The target is a tetratricopeptide repeat protein from Bacteroidota, built from stacked helices. Its site is a patch of aromatic and aliphatic side chains bordered by charged residues and loops.

Target sequence: MNTPPTRLQQLLAFYDADPNDAFTIYALATEYRAQEPEKAWGYYEKLLAEHPDYVGTYYHAGKLLEQFDKKNEAEKVYRTGLVVARKAGQQHAASELMQALNACLGLDYEDD

The starting design, a 74-residue minibinder: MISERERRRRDFAVWLFTLLLEELEDVPVKNSRQRRRRRRLEREIHRAQRGPASYEEKERLYIRVKRFLERARQ

Predicted starting complex, target first:
Amino acid sequence: MNTPPTRLQQLLAFYDADPNDAFTIYALATEYRAQEPEKAWGYYEKLLAEHPDYVGTYYHAGKLLEQFDKKNEAEKVYRTGLVVARKAGQQHAASELMQALNACLGLDYEDD
Amino acid sequence: MISERERRRRDFAVWLFTLLLEELEDVPVKNSRQRRRRRRLEREIHRAQRGPASYEEKERLYIRVKRFLERARQ
Repeated sequence: MNTPPTRLQQLLAFYDADPNDAFTIYALATEYRAQEPEKAWGYYEKLLAEHPDYVGTYYHAGKLLEQFDKKNEAEKVYRTGLVVARKAGQQHAASELMQALNACLGLDYEDD
Repeated sequence: MISERERRRRDFAVWLFTLLLEELEDVPVKNSRQRRRRRRLEREIHRAQRGPASYEEKERLYIRVKRFLERARQ
């Protein structure tokens, strides 16, 4: 009996054909994120290392690190992402990263 | 003549957007605002597949559609 390829199997085939393509890596990480967060982390880690300008990575990578109880590493990822998002002119991403960073540190952002 | 990388990227985006259209068709929308946003996103996907949208533009559209689907499924 033939079983058609799952979405994940097809995504992995695209990844195997071009393992350095950021969009493909990001889509694969997205597919894993809810059910297999350790595997999703592996692909976000690859994005951080090989595509540091890919703004979409930082929020989810930081949230996964917090889920893994690695707040110091999550802080570093959020801070790096904030710099990257601002350089890319992506204000919405920068705002979300700032909020995530403040929550990670146990702080609300306040002007003094 | 397009490169093998360009052809693969085209094939990936076509396949991925076909899945997104299926997800949009199946997602439970709660009100007329969500139905309009779904229809708009469906039109953007079809336009991106027919026209000269860059790989980066398709990437941004993918992210926007997945965000809509996540919110609609809550």

All structures and binding effects here are predictions rather than measurements, and they may be mistaken.

On the binder's first helix, Phe12 lies among target Leu11, Phe14, Phe23, Thr24 and Ala27, with Trp15 alongside and Arg9 paired with target Asp21. On its third helix, Tyr55, Glu59 and Tyr62 surround target Phe23. Each mutant is made from the baseline, the best design so far, and residues belong to the binder unless marked as the target's.

What happens with serine in place of Asp11, phenylalanine in place of Leu19, lysine in place of Glu59 and asparagine in place of Lys66? Computed binding goes down. Lys59 still lies against target Phe23 and Tyr54 but loses the hydrogen bond to Tyr54. That uncompensated loss may outweigh removing the repulsion between Lys66 and target Arg7. Positions 11 and 19 keep their contacts.

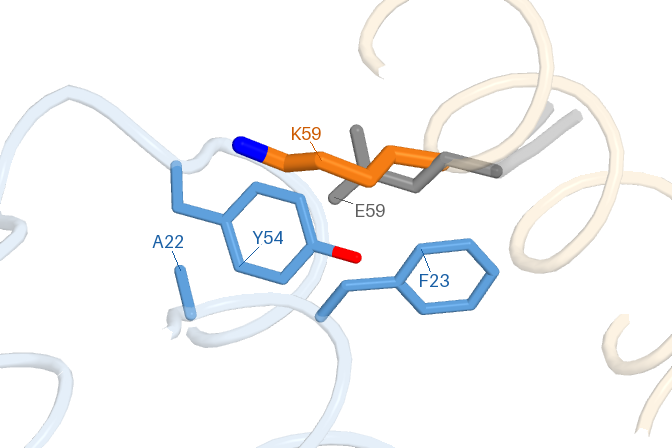
Lysine in place of Glu59 near target Phe23 and Tyr54, with the old side chain gray, the new one orange and target residues blue. Throughout, dashed lines are the polar contacts of just the one model drawn; a bond that most other predictions lack is treated as absent in the text.

How about glutamine in place of both Arg9 and Asp11, glutamate in place of Lys58 and valine in place of Ile63? The predicted effect is strongly negative, and no reliable pose emerges. Neutral glutamine cannot reproduce Arg9's salt bridge to target Asp21, which is one possible cause.

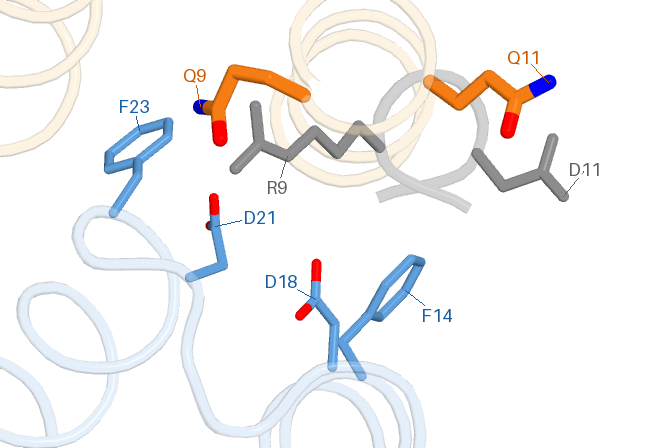
Glutamine in place of Arg9 and Asp11, near target Phe14, Asp18 and Asp21.

What do tyrosine in place of Arg8, histidine in place of Arg9 and glutamate in place of Asp11 do on the first helix? They are predicted to impair binding greatly. Tyr8 and Glu11 gain packing against target Phe14, and His9 hydrogen-bonds to target Asp18, but these apparently cannot replace the salt bridge to target Asp21.

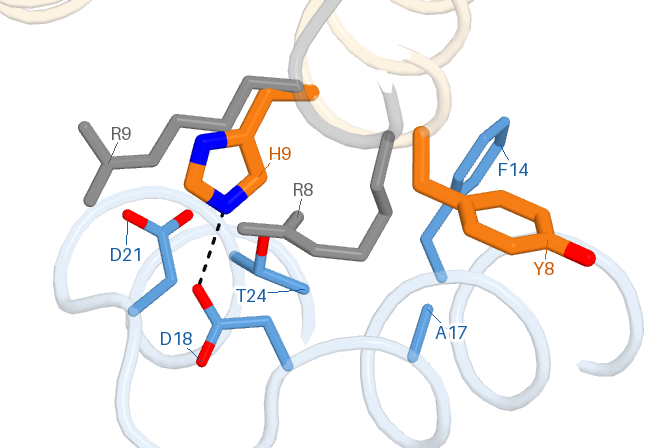
Tyrosine in place of Arg8 and histidine in place of Arg9, near target Phe14, Asp18 and Asp21.

What follows from asparagine in place of Leu16, arginine in place of Tyr55, methionine in place of Tyr62 and phenylalanine in place of Ile63? This mutant is expected to be a much weaker binder, and its placement is uncertain. Leu16, Tyr55 and Tyr62 all touch target Phe23 in the baseline, so that ring probably loses much of its nonpolar cover.

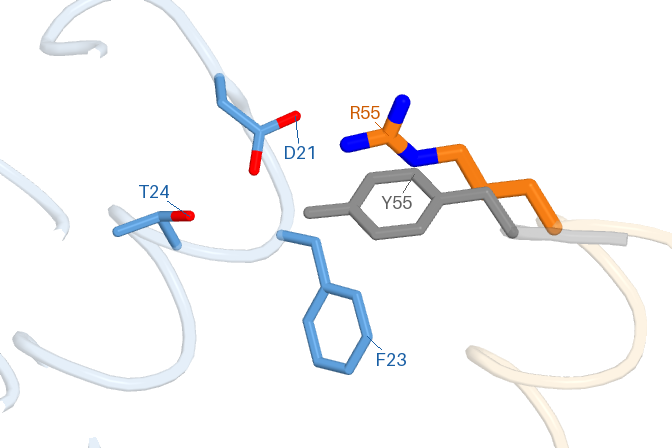
Arginine in place of Tyr55, overlaid beside target Asp21 and Phe23.

Which way does binding move with glutamate in place of Arg8, methionine in place of Lys58, leucine in place of Glu59 and asparagine in place of Glu70? Computed binding goes down sharply. Glu59's hydrogen bond to target Tyr54 and Glu70's salt bridge to target Arg33 can no longer form, though without a dependable pose the cause stays open.

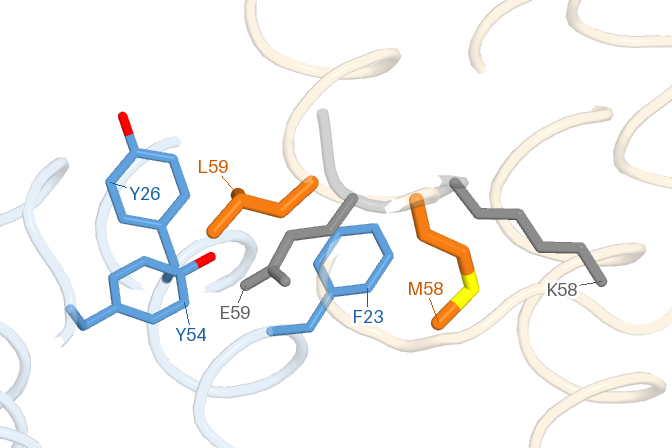
Leucine in place of Glu59 and methionine in place of Lys58, overlaid beside target Phe23 and Tyr54.

And histidine in place of Phe12, threonine in place of Trp15 and methionine in place of Glu59? The predicted effect is very negative, with no settled pose. Two hydrophobic rings covering target Leu11 and Phe14 become smaller, more polar groups, plausibly a poor match for that oily surface.

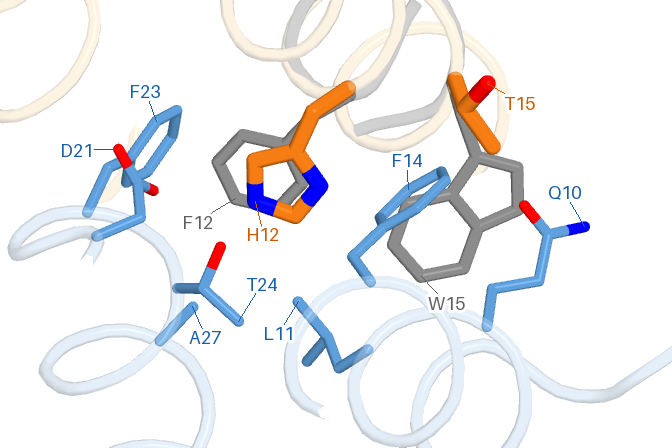
Histidine in place of Phe12 and threonine in place of Trp15, near target Leu11, Phe14 and Phe23.

How does the binder fare with arginine in place of both Leu16 and Glu59, and alanine in place of Leu19? It is expected to be a far weaker binder and cannot be placed reliably. Both arginines replace neighbors of target Phe23, where long cations may be hard to accommodate, while alanine shortens the side chain that meets target Arg7.

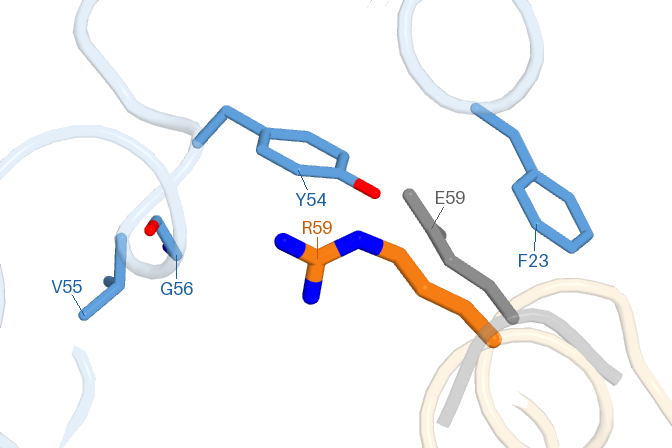
Arginine in place of Glu59, overlaid beside target Phe23 and Tyr54.

What of isoleucine in place of Arg5, glutamate in place of Phe12, histidine in place of the loop residue Gly51 and glutamine in place of Tyr55? Computed binding goes down steeply, leaving no trustworthy pose. Arg5 and Gly51 have little contact to lose. Likelier causes are a carboxylate in Phe12's hydrophobic seat and the loss of Tyr55's ring beside target Phe23.

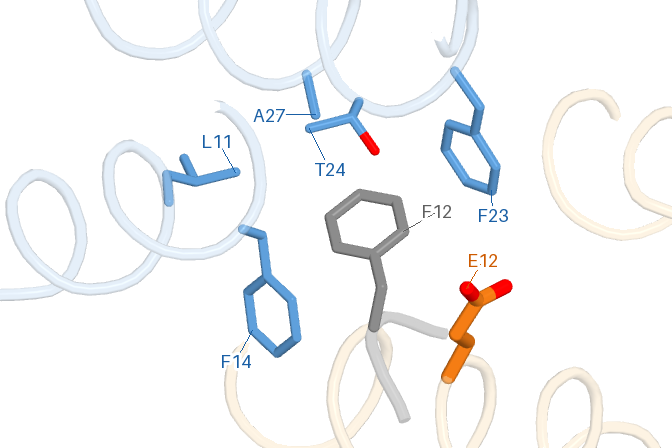
Glutamate in place of Phe12, overlaid beside target Leu11, Phe14 and Phe23.

What results from proline in place of Phe12, glycine in place of Leu16, and alanine in place of both Leu19 and Glu59? The predicted effect is negative. The binder docks differently, with Pro12 against target Gly56 and Ala93 and positions 16 and 19 out of steady contact. Proline and glycine remove hydrophobic bulk and may also unsettle the first helix.

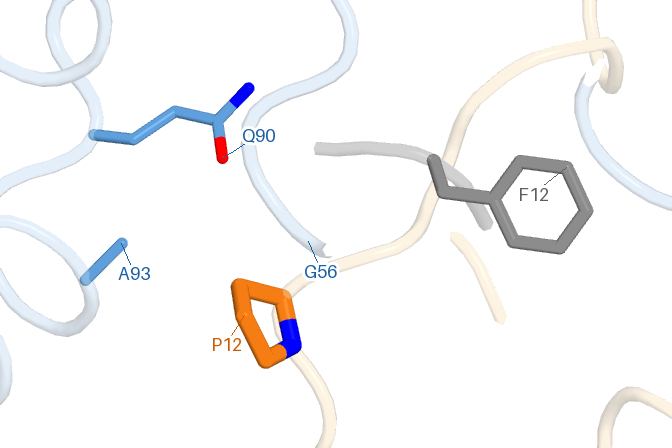
Proline in place of Phe12, overlaid beside target Gly56, Gln90 and Ala93.

How about valine in place of Trp15, methionine in place of Leu19 and valine in place of Ile63? Together they are predicted to improve binding. Val15 keeps only target Gln10 and Phe14, while flexible Met19 keeps target Arg7 and reaches Leu11 and Glu31. Leu16 gains target Leu11 and Ala27, and Val63 stays on target Tyr26. Removing the bulky indole may let its neighbors fit better, outweighing Glu23's lost salt bridge to target Arg7. All three substitutions enter the baseline.

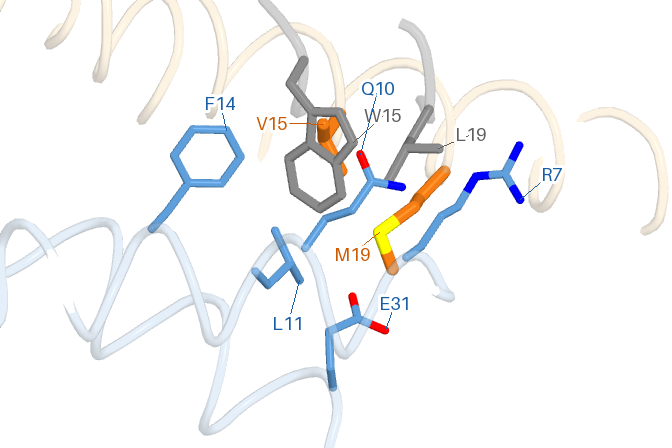
Valine in place of Trp15 and methionine in place of Leu19, near target Arg7, Leu11 and Phe14.

What happens with methionine in place of Arg8, lysine in place of Glu59 and proline in place of Val63? Computed binding goes down greatly. Met8 keeps target Ala17, Lys59 makes a backbone hydrogen bond with target Tyr54, and Pro63 adds target Gly56. However, Met19 leaves target Leu11 and Glu31, perhaps because proline distorts the third helix and alters the overall fit.

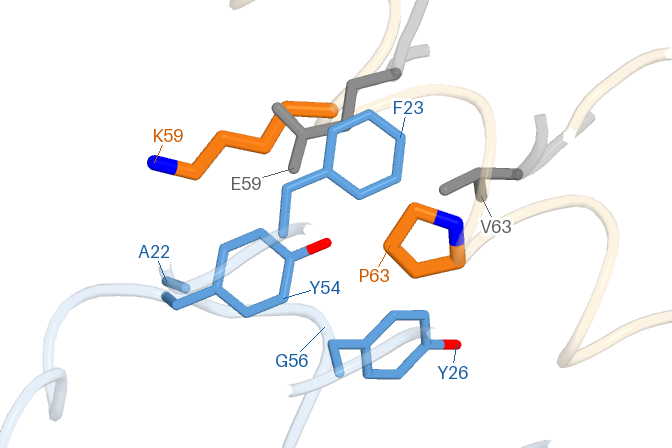
Lysine in place of Glu59 and proline in place of Val63, near target Tyr26, Tyr54 and Gly56.

What do isoleucine in place of both Arg8 and Tyr62, lysine in place of Glu22 and glutamate in place of Lys66 bring? They are predicted to impair binding severely. Tyr62 spans target Phe23, Tyr26, Ala27 and Thr30, whereas isoleucine reaches only Phe23. The charge reversals also break salt bridges from Glu22 to target Arg7 and from Lys66 to target Glu31, so both packing and charge pairing probably suffer.

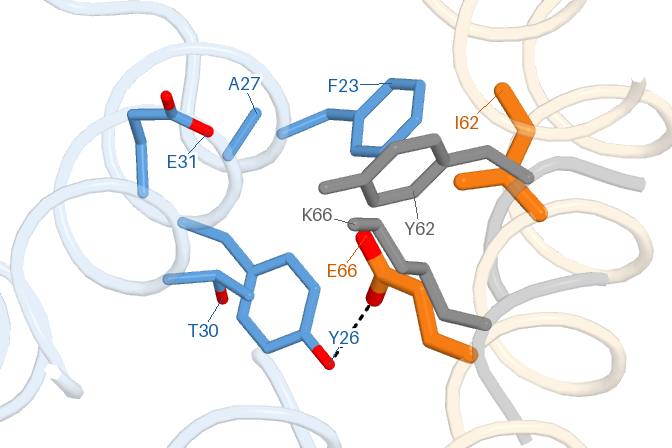
Isoleucine in place of Tyr62 and glutamate in place of Lys66, near target Phe23, Tyr26 and Glu31.

And isoleucine in place of Val15, lysine in place of Glu23 and leucine in place of Arg71? This mutant is expected to be a weaker binder. Ile15 adds target Leu11, Lys23 removes a like-charge pairing with target Glu31, and position 71 loses only a faint touch on target Glu96. These contacts do not explain the result.

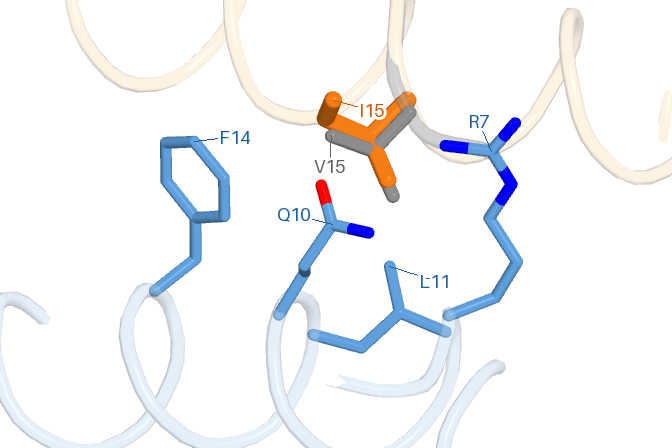
Isoleucine in place of Val15, near target Gln10, Leu11 and Phe14.

Where do glutamate in place of Asp11, leucine in place of Met19, glutamine in place of Tyr55 and asparagine in place of Glu70 lead? The predicted effect is strongly negative. Position 55 loses its hydrogen bond to target Asp21, position 70 its salt bridge to target Arg33, and position 19 its reach to target Leu11 and Glu31. The binder shifts, drawing Phe12 off target Phe23, seemingly with too little gained in return.

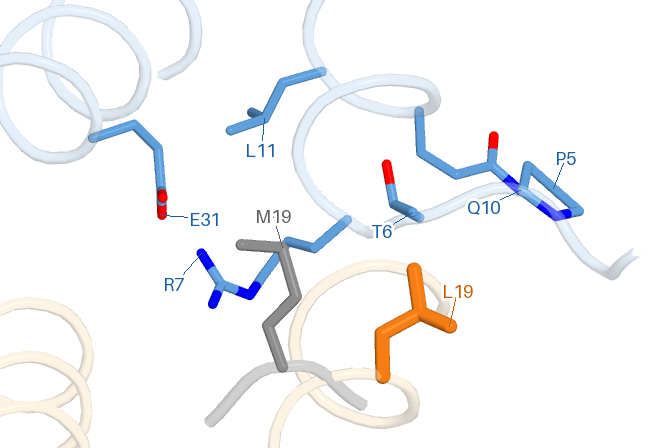
Leucine in place of Met19, near target Arg7, Gln10, Leu11 and Glu31.

What of tyrosine in place of Arg9, glutamate in place of Phe12 and lysine in place of Glu23? Computed binding goes down sharply, and the pose is unresolved. Tyrosine cannot form a salt bridge with target Asp21, and burying glutamate against target Leu11 and Phe14 is probably costly.

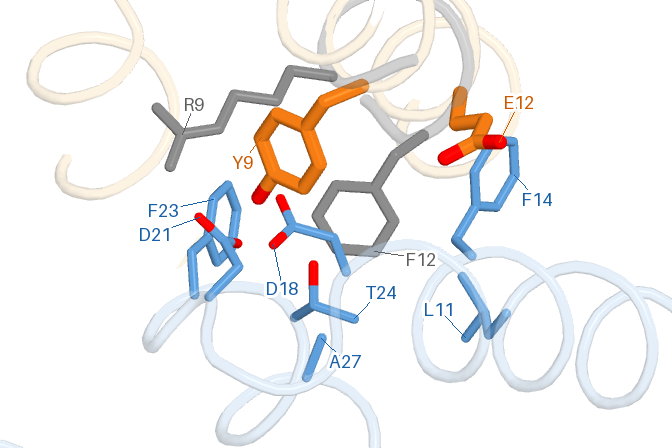
Glutamate in place of Phe12 and tyrosine in place of Arg9, overlaid beside target Leu11, Phe14 and Asp21.

What follows from threonine in place of Ser3, glutamine in place of Glu56, glycine in place of Glu59 and aspartate in place of Arg67? Computed binding goes up. On the third helix, Glu56 has no steady contact, but Gln56 rests on target Tyr54 and Val55 and hydrogen-bonds to the backbone of target Asp53 and Val55. Its amide can donate hydrogen bonds, which a carboxylate cannot. Gly59 gives up most of glutamate's contact, perhaps making room for this approach. Position 67 trades a salt bridge with target Glu96 for one with target Arg33, while Thr3, in a loop, makes no steady contact.

The pose shifts, with Phe12 leaving target Phe23 and Thr24 for Gln10, and Arg9 settling against target Phe14. All four substitutions join the baseline, though none can be credited alone.

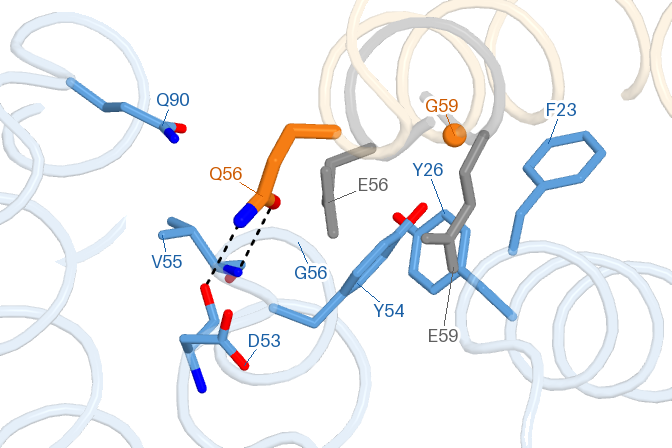
Glutamine in place of Glu56 and glycine in place of Glu59, overlaid beside target Asp53, Tyr54 and Val55.

How do asparagine in place of Arg9, valine in place of Phe12 and lysine in place of Gln56 fare? They are predicted to impair binding greatly. Short, neutral Asn9 loses salt bridges to target Asp18 and Asp21, and Val12 exchanges target Gln10 and Leu11 for Phe23. Lys56 pairs with target Asp53 but forfeits the backbone hydrogen bonds, and the new pairing seems unable to cover these losses.

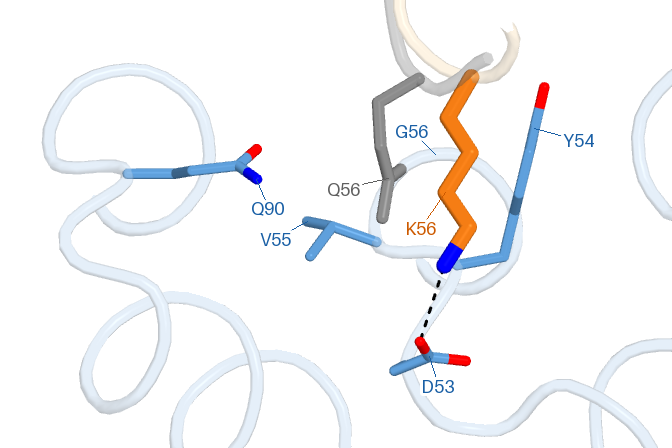
Lysine in place of Gln56, near target Asp53, Tyr54 and Val55.

What about serine in place of Phe12, methionine in place of Leu16 and valine in place of Tyr62? A much weaker binder is expected. Met16 keeps leucine's partners, which suggests the missing rings matter more. Ser12 hydrogen-bonds to target Thr24 but leaves Gln10 and Leu11. Val62 retains only target Phe23, losing tyrosine's broad packing and its hydrogen bonds to target Arg7 and Glu31.

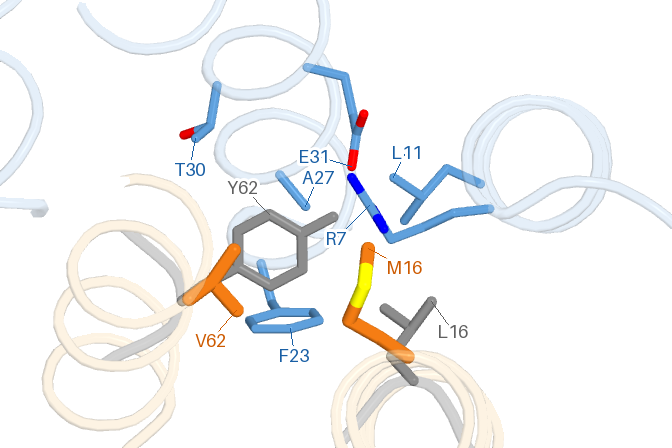
Valine in place of Tyr62 and methionine in place of Leu16, near target Arg7, Phe23 and Glu31.

What happens with isoleucine in place of Leu16, methionine in place of Phe17, glutamate in place of Tyr62 and glutamine in place of Lys66? The predicted effect is very negative, with no reliable placement. The first three substitutions alter the cover over target Phe23. Glu62 may also repel target Glu31, just as that residue loses its salt bridge with Lys66.

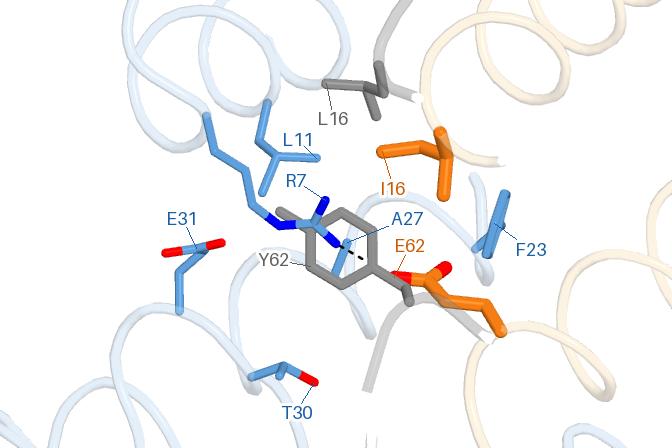
Glutamate in place of Tyr62 and isoleucine in place of Leu16, near target Leu11, Phe23 and Glu31.

The best design carries Thr3, Val15, Met19, Gln56, Gly59, Val63 and Asp67, and is expected to be a far stronger binder than the start.

Its sequence: MITERERRRRDFAVVLFTMLLEELEDVPVKNSRQRRRRRRLEREIHRAQRGPASYQEKGRLYVRVKDFLERARQ

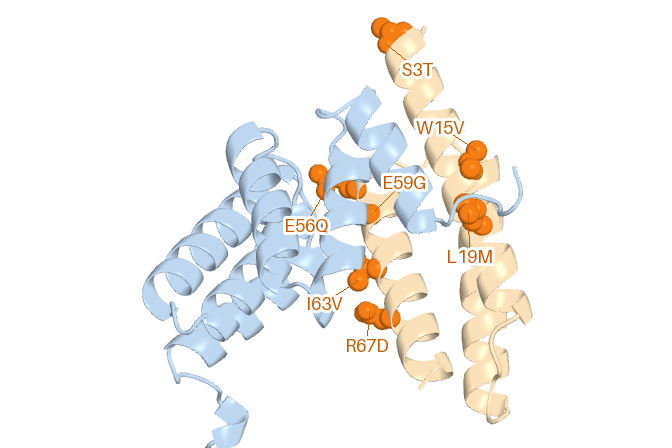
The final complex, with the target pale blue, the binder pale orange and side chains that differ from the start as orange spheres.

The predictions favor a binder that covers the hydrophobic center and pairs with the charges around it. On the first helix, that means aromatic Phe12 against target Leu11 and Phe14, nonpolar Leu16 and Phe17 against target Phe23, and flexible Met19 along target Arg7, with a compact residue at 15. Position 9 is best served by a long cation reaching target Asp18 and Asp21.

On the third helix, they favor Tyr62, whose ring covers target Phe23, Ala27 and Thr30 while it hydrogen-bonds to target Arg7 and Glu31. Around it belong an amide at 56 for the target backbone, together with glycine at 59, a small hydrophobe at 63 for target Tyr26, a cation at 66 for target Glu31 and an anion at 67 for target Arg33.

They disfavor mutants that shrink or charge the rings at 12 and 62, remove the positive charges at 9 and 66, or put proline in an interface helix. Because the substitutions always come in groups, each of these preferences remains an inference.